Tuning a helical minibinder against sigma-70 region 2

The binder covers a mostly helical surface of sigma-70 region 2 from Bacteroidales, where leucine, methionine and aromatic side chains lie among charged residues and stretches of loop. Every structure and every effect on binding described here is computed, not measured.

Target sequence: MNRKKDIEQLFRQHYVKMYNLARCILSDDDESKDVVSEVFAQILADDVVLVPGSEDGYLMRSVRNRCLNLIAHKSVKERVAKLLLDDSDVILSEETDERLDRLLLLIEDLEPPIRQLIFRLRYLQEKSYQEVADEVGVSKVTVFNHLSKAMDWIKEQFK

Starting binder, 72 residues: SLARRHARLIRLVRRLVRALADEGAGDPEIREAVRRYREKIARIAREGPPTPESFAELREILRAVLDLLFDQ

This is the structural model for those sequences.
């Protein structure tokens, strides 16, 4: 039997279950449809071999993992946007120092988005390492590592 | 307003001093400088109305902290 047709049959058999799981996690119809379609597109693209009898478990785990990754990425971007609005008090006046202007622009370019979020929470929102760790959902060591790498990158831009 | 600009400068300098404290945690001289800057900022915040002298003091701390963070 044609492998592509086998995967298409699996798609039809499992679509409703996969969609319902994604819908439960994401609460958005279009995003849920996209996640389900992406799981099947990836199986076709990577020539994934599905063990008979294990298809359901694999498909549900794949949907769940993609949904959780989407939530994590989206939450970080939304928090960064909110912190930019809350930072209106940091607007620089000409009477301070030009290096501060450069610093504020560099902060906007920090990558990845989670590192920028951690940096803003620590230094612009003045949170403790533990408060940042709790809010982001990572360890204090992870917070420290992101802050160190962010500052190292910023200092490199001043050279 | 003058009071709002003064409060904004205090917050900005305090944020930068925190970054200096993190970066220089292993350096006793930086730890001492951080302690002195924090004391000056706290005094200025307690003294109430802004003055040209308190603005100048805050700008001086700002420059010193940026020098320590970013100049080699």
């Amino acid at each position: 039997m044609n492998r592509k047709k086998d995967i298409e049959q699996l798609f039809r058999q499992h679509y409703v279950k996969m969609y319902n799981l994604a819908r439960c996690i994401l609460s958005d119809d279009d995003e849920s449809k996209d996640v389900v379609s992406e799981v099947f597109a990836q199986i076709l693209a990577d020539d994934v071999v599905l063990v008979p009898g294990s298809e359901d478990g694999y498909l549900m785990r794949s949907v769940r993992n993609r949904c959780l990754n989407l939530i994590a990425h989206k939450s970080v971007k939304e928090r960064v946007a909110k912190l930019l609005l809350d930072d209106s008090d940091v607007i620089l006046s000409e009477e301070t120092d030009e290096r501060l202007d450069r610093l504020l622009l560099l902060i906007e370019d920090l990558e990845p988005p989670i590192r920028q979020l951690i940096f803003r929470l620590r230094y612009l929102q003045e949170k403790s390492y533990q408060e940042v760790a709790d809010e982001v959902g990572v360890s204090k060591v992870t917070v420290f590592n992101h802050l160190s790498k962010a500052m190292d990158w910023i200092k490199e831009q001043f050279k | 307003s003058l009071a709002r600009r003064h409060a904004r400068l205090i917050r900005l300098v305090r944020r930068l001093v925190r970054a200096l404290a993190d970066e220089g945690a292993g350096d006793p001289e930086i730890r001492e400088a951080v302690r002195r800057y924090r004391e000056k900022i706290a005094r200025i915040a307690r003294e109430g109305p802004p003055t040209p002298e308190s603005f100048a003091e805050l700008r001086e701390i700002l420059r010193a902290v940026l020098d320590l963070l970013f100049d080699q």

The binder approaches with its first and third helices. At the start, helix 1 meets target L100, the stretch from R122 to K127, and M151 and K155. Helix 3 meets target D97, R99 and a largely nonpolar patch that includes L103 and F158. Each variant is made from the baseline, the best design so far, and compared with it.

Problem: What happens to affinity when R63E is introduced into the binder?

Solution: Predicted affinity falls, so the starting design remains the baseline. Binder R63, in helix 3, only grazes target D97 and R99, and the glutamate grazes R99 alone. Negative charge near D97 may be unwelcome, but such faint contacts explain little.

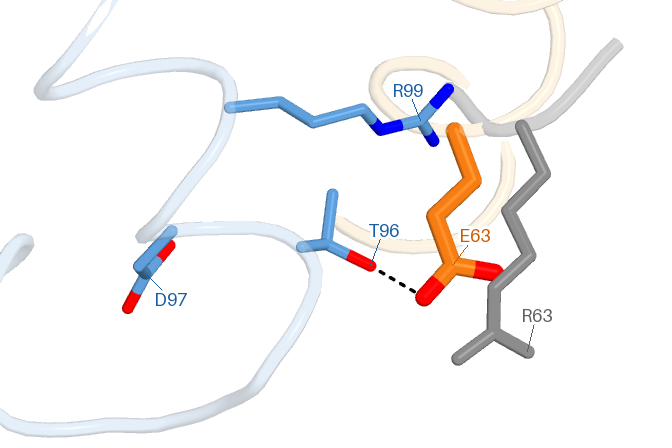
R63E beside target T96, D97 and R99, with the old side chain gray, the new one orange and target residues blue. Throughout, dashed lines are the polar contacts of just the one model drawn; only those that persist from model to model count as bonds in the text.

Problem: Where does the L62Q variant stand relative to the baseline?

Solution: It is ahead in predicted binding and becomes the baseline. The leucine in helix 3 merely brushes target T96 and D97. Glutamine rests against both and hydrogen-bonds to the backbone of E95 and D97, suggesting that an amide suits this polar stretch. Elsewhere, binder R5 and F55 gain contact with target E95, and binder L16 with target L100.

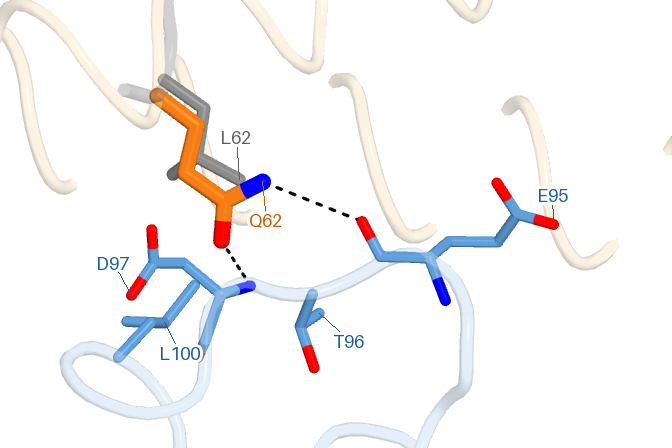
L62Q with target E95, T96, D97 and L100.

Problem: R14Y with R18W: keep or toss?

Solution: Toss; predicted binding worsens greatly. In helix 1, binder R14 forms a salt bridge with target E126, while binder R18 hydrogen-bonds to the backbone of target R122, E126 and K127. The variant cannot be placed reliably on the target. Aromatic rings probably cannot reproduce this polar network, though the two mutations' effects are not separated.

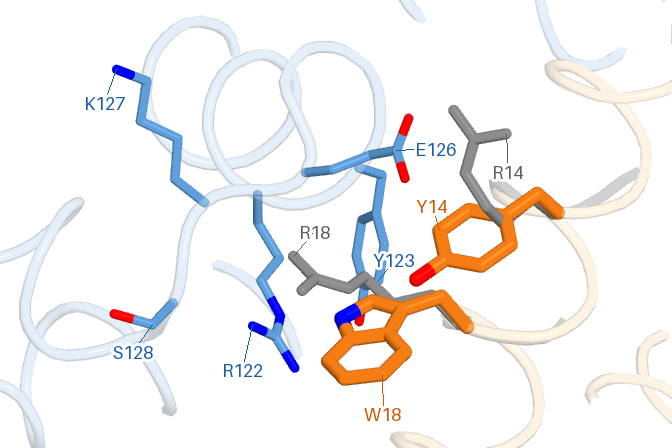
R14Y and R18W laid onto the earlier pose, near target R122, Y123 and E126.

Problem: Does R18K damage binding to the target?

Solution: It does; modelled binding suffers severely, and no dependable bound arrangement emerges. Lysine preserves the positive charge, so charge alone appears insufficient. Arginine's flat guanidinium group can donate hydrogen bonds in several directions, which probably fits the target backbone better than lysine's compact amine.

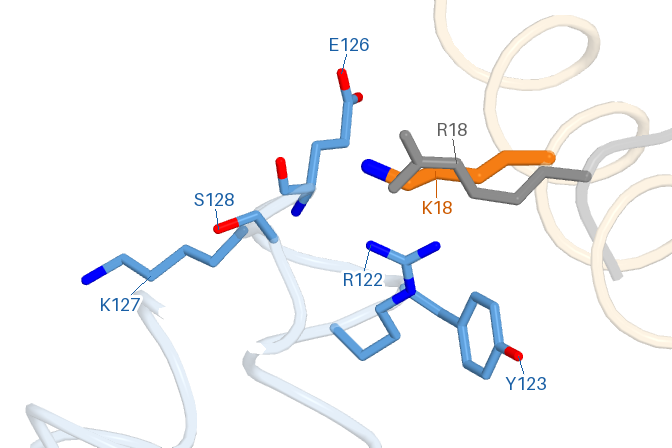
R18K with target R122, Y123, E126 and K127.

Problem: What is the expected binding outcome of R59Q with D67E?

Solution: Binding is likely to be greatly impaired. In helix 3, binder R59 lightly touches target E95, and binder D67 forms a salt bridge with target R99. The variant's placement is too uncertain to show new contacts. Glutamate's extra length might misalign the bridge, but either mutation could be responsible.

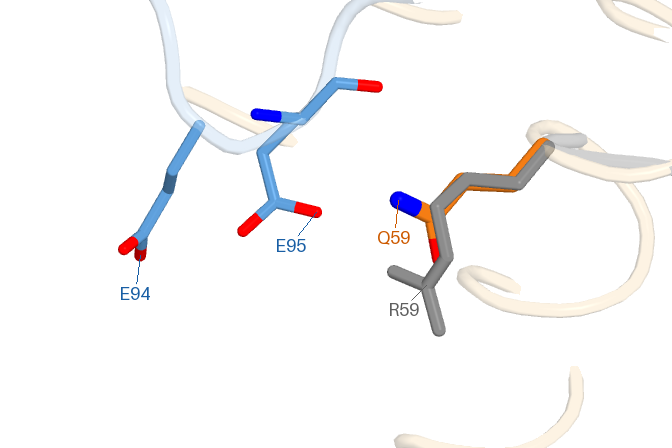
R59Q laid onto the earlier pose, beside target E94 and E95.

Problem: Does Q62R with D67E make this a better binder?

Solution: No, it is predicted to be far worse, with no trustworthy docked position. The mutations put at risk both the backbone hydrogen bonds made by binder Q62 and the bridge from binder D67 to target R99. Its presence in both this variant and the last makes D67E a suspect, although it is never tested alone.

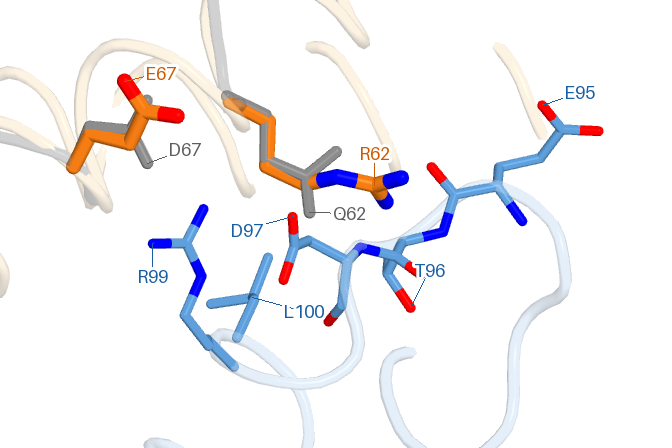
Q62R and D67E laid onto the earlier pose, near target E95, D97 and R99.

Problem: What happens to affinity when Q62H is introduced?

Solution: Computed affinity falls, and glutamine stays. Histidine still lies against target T96 and D97 and bonds to the D97 backbone, but loses the hydrogen bond to E95. The rigid ring may be less adaptable than glutamine's flexible side chain. A new salt bridge from binder R63 to target D97 evidently does not compensate.

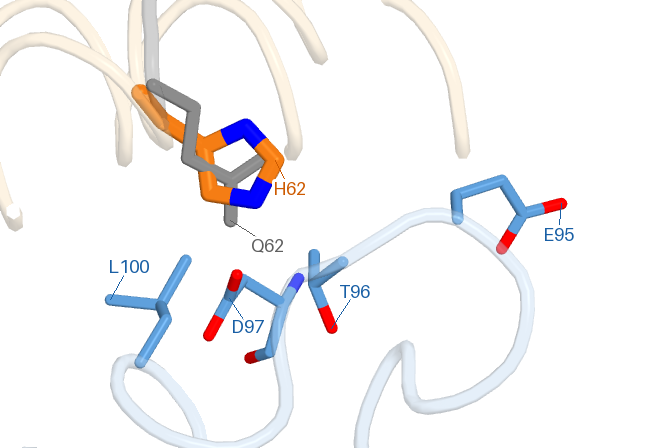
Q62H with target E95, T96, D97 and L100.

Problem: Where does L12F stand against the baseline?

Solution: It is far behind in predicted binding. Binder L12, in helix 1, sits against target L100. Phenylalanine keeps that contact and also reaches target L84 and I91, so lost contacts do not explain the result. The larger ring may disturb how the helix settles.

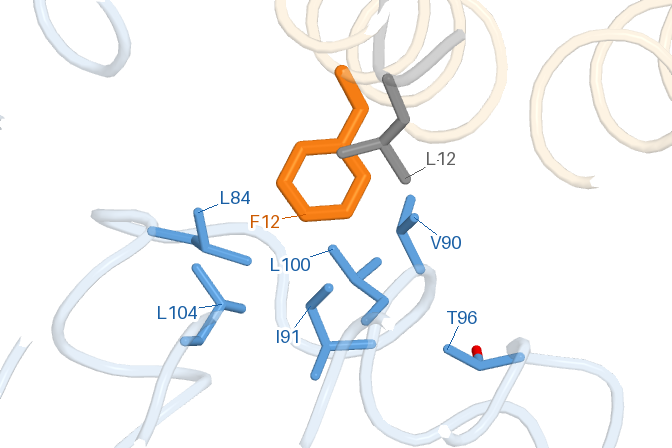
L12F among target L84, I91, L100 and their neighbors.

Problem: R15E: keep or toss?

Solution: Toss; modelled binding worsens sharply. Binder R15, in helix 1, lies against target L124 and E126, hydrogen-bonding to the backbone of the first and forming a salt bridge with the second. The variant has no reliable placement. Glutamate cannot donate that hydrogen bond and would probably repel E126.

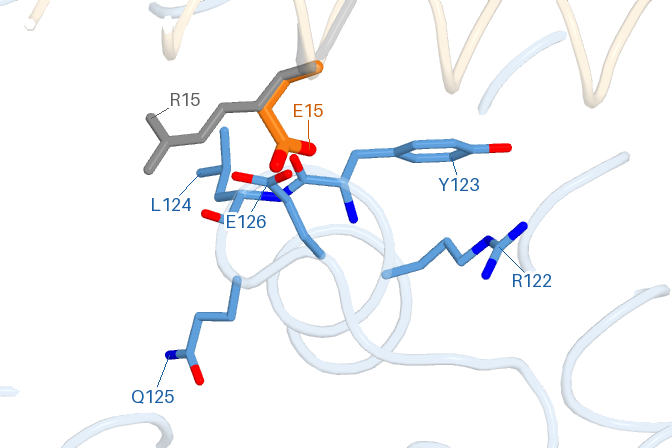
R15E laid onto the earlier pose, along target R122 to E126.

Problem: Does A19M with F70L damage binding?

Solution: It doesn't; predicted binding improves greatly, and both mutations enter the baseline. In helix 1, binder A19 touches only target Y123, whereas methionine also reaches F119 and M151. In helix 3, binder F70 contacts target L103, M151, I154, K155 and F158, whereas leucine meets R99 and F158.

Methionine may fill nonpolar space while the smaller leucine makes room, but neither can be credited alone. The gain comes even though binder F55 leaves target E95 and binder Q62 loses its E95 hydrogen bond and T96 packing.

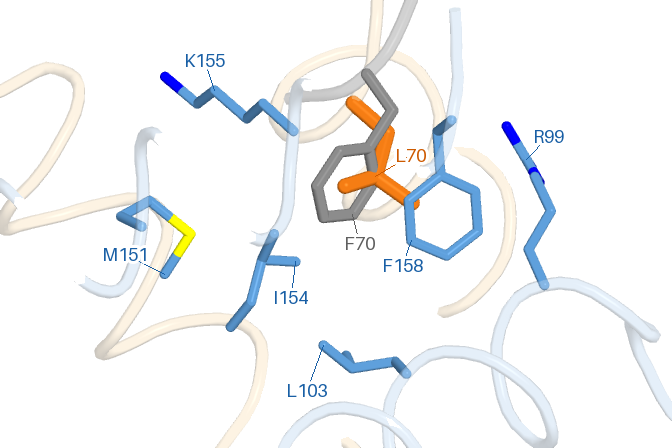
F70L with target R99, L103, M151, I154, K155 and F158.

Problem: What binding outcome is expected from R14E?

Solution: Binding is likely impaired, and arginine stays. The salt bridge to target E126 gives way to two negative charges close together, a plausible cause of the decline.

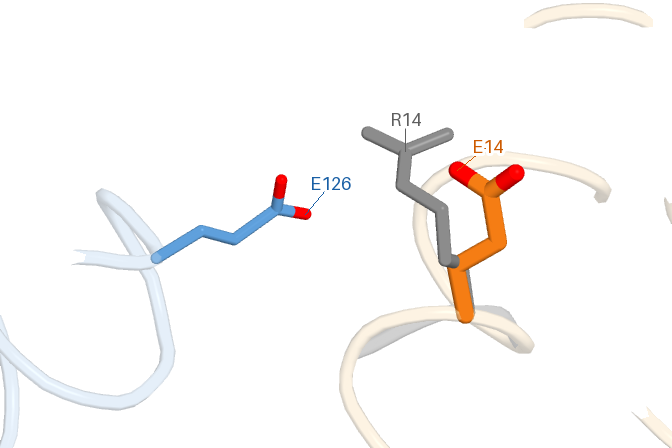
R14E beside target E126.

Problem: Does R18S with L70T make this a better binder?

Solution: No, the prediction is a much worse one. Serine loses the backbone hydrogen bonds made by binder R18 and just skims target Y123. Threonine still touches target F158 and hydrogen-bonds to R99, while binder E23 stops packing against target K155. Given the R18K result, losing arginine is the likelier cause, though threonine may contribute.

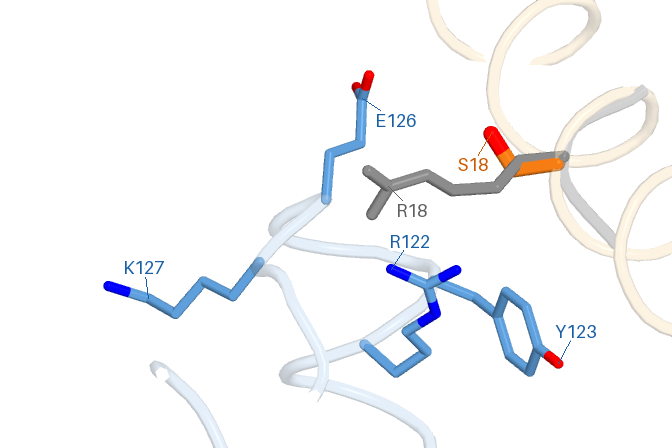
R18S with target R122, Y123, E126 and K127.

Problem: What happens to affinity with Q72R?

Solution: Predicted affinity holds about steady, and the baseline is unchanged. Neither side chain makes lasting contact with the target from the binder's terminal loop, which probably explains the indifference.

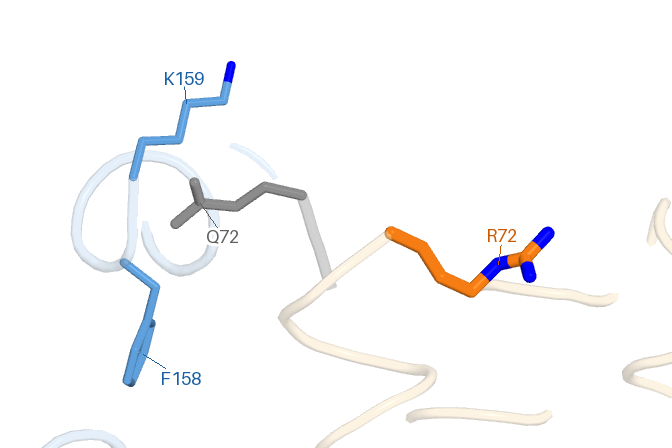
Q72R with target F158 and K159.

Problem: Where does R5L stand relative to the baseline?

Solution: It is roughly level in computed binding and is not carried forward. In this baseline, binder R5 in helix 1 has no persistent target contact, and leucine makes none either. Elsewhere, binder R59 trades its salt bridge with target E95 for a hydrogen bond to T96, and binder L70 loses contact with target R99.

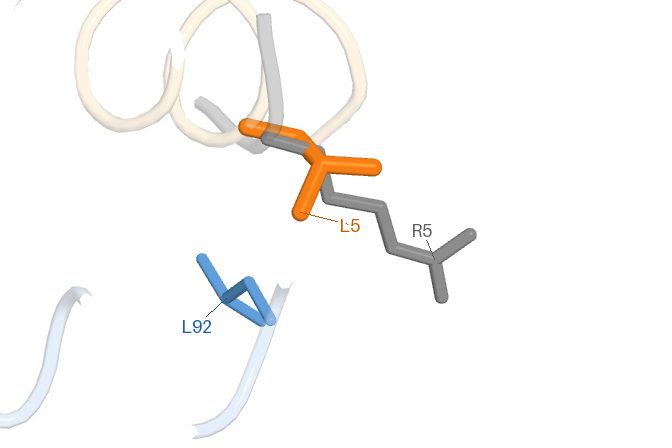
R5L with target L92.

Problem: L70K: keep or toss?

Solution: Toss; predicted binding is far weaker. Binder L70 nestles against target R99 and F158, whereas lysine finds no stable partner. A positive charge probably fits poorly between an arginine and a nonpolar patch. Binder L12 gains contact with target I91, apparently to little benefit.

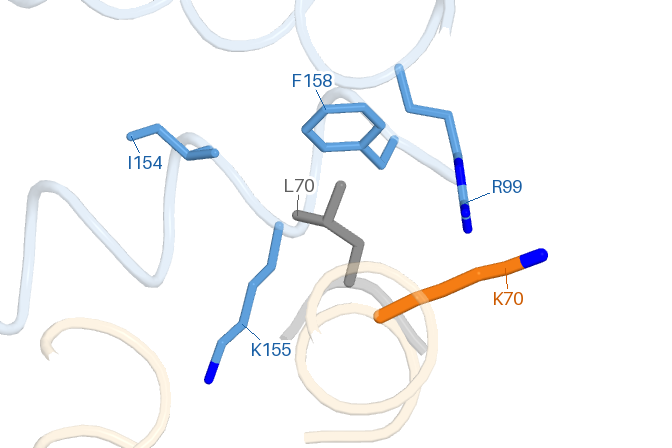
L70K with target R99, I154, K155 and F158.

Problem: Does R59L damage binding?

Solution: It doesn't; modelled binding is about the same, and the baseline keeps arginine. Leucine replaces the salt bridge to target E95 with packing against E95 and T96. Binder M19 also gains contact with target L103, and binder Q62 with target T96 and D97, so added packing may offset the lost charge pair.

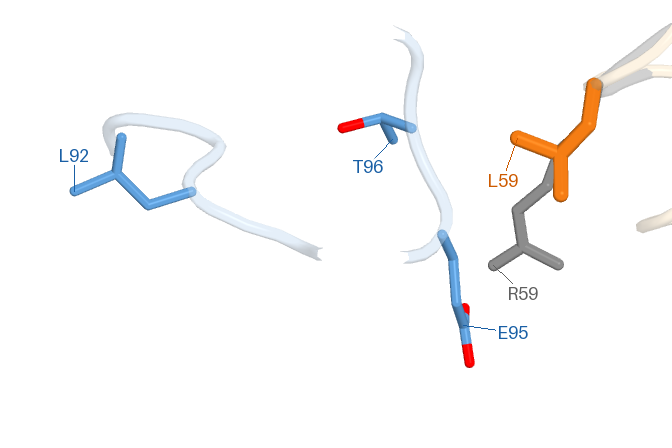
R59L with target L92, E95 and T96.

Problem: What is the expected binding outcome of E23D?

Solution: Binding is likely improved, and this variant becomes the baseline. Binder E23, in helix 1, leans on target M151 and K155 and forms a salt bridge with K155, but sits near the negative D152. The shorter aspartate keeps the M151 contact and the bridge without that close approach. Reduced repulsion may outweigh the lost packing against K155.

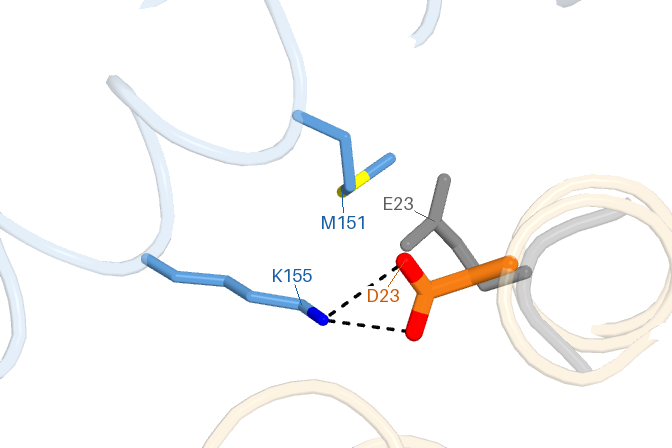
E23D with target M151 and K155.

Problem: Does D23I make this a better binder?

Solution: No, it is predicted to be far worse, so aspartate stays. Isoleucine retains contact with target M151 but cannot form the salt bridge to K155. Nonpolar contact alone seems inadequate at this position.

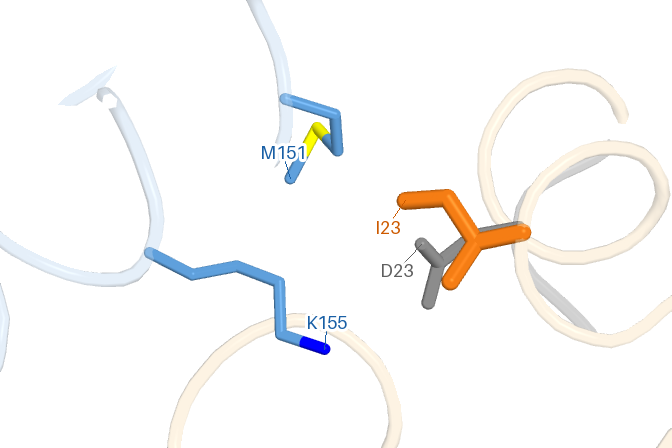
D23I with target M151 and K155.

The best design overall carries L62Q, A19M, F70L and E23D. Its predicted binding is far better than that of the start, and its interface is modelled with confidence.

Final binder: SLARRHARLIRLVRRLVRMLADDGAGDPEIREAVRRYREKIARIAREGPPTPESFAELREIQRAVLDLLLDQ

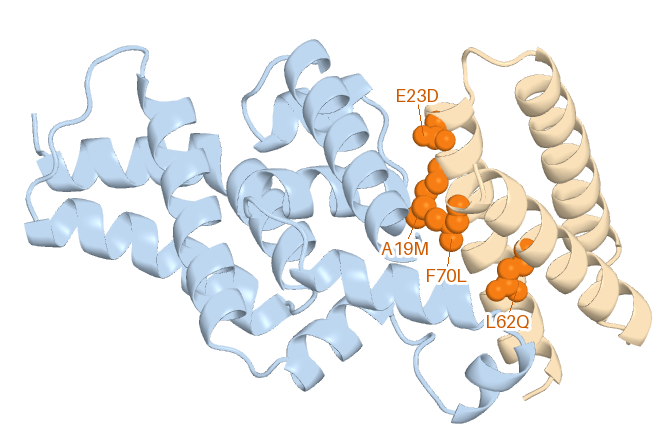
The final complex, with the target pale blue, the binder pale orange and side chains that differ from the start as orange spheres.

On binder helix 1, the predictions favor arginines at 14, 15 and 18, the first two pairing with target E126 and the last two bonding to nearby target backbone. Binder D22, never varied, adds bonds to target R122, Y123 and Y129. Position 23 does best with a short acid facing target K155, and position 12 with leucine against target L100. Methionine at 19, reaching target F119, Y123 and M151, is favored together with leucine at 70 against target F158.

On helix 3, binder D67 and D71 pair with target R99, while binder L66 and L69 supply packing, though none is tested alone. Glutamine is the preferred residue tried at 62, although its early hydrogen bonds do not persist in the final interface. Binder positions 5, 59 and 72 tolerate the substitutions tried.

The predictions disfavor acids at binder positions 14, 15 and 63, phenylalanine at 12, isoleucine at 23 and lysine at 70, and they cast suspicion on glutamate at 67. At 18 they disfavor even lysine, suggesting that this target wants hydrogen-bond geometry matched as carefully as charge.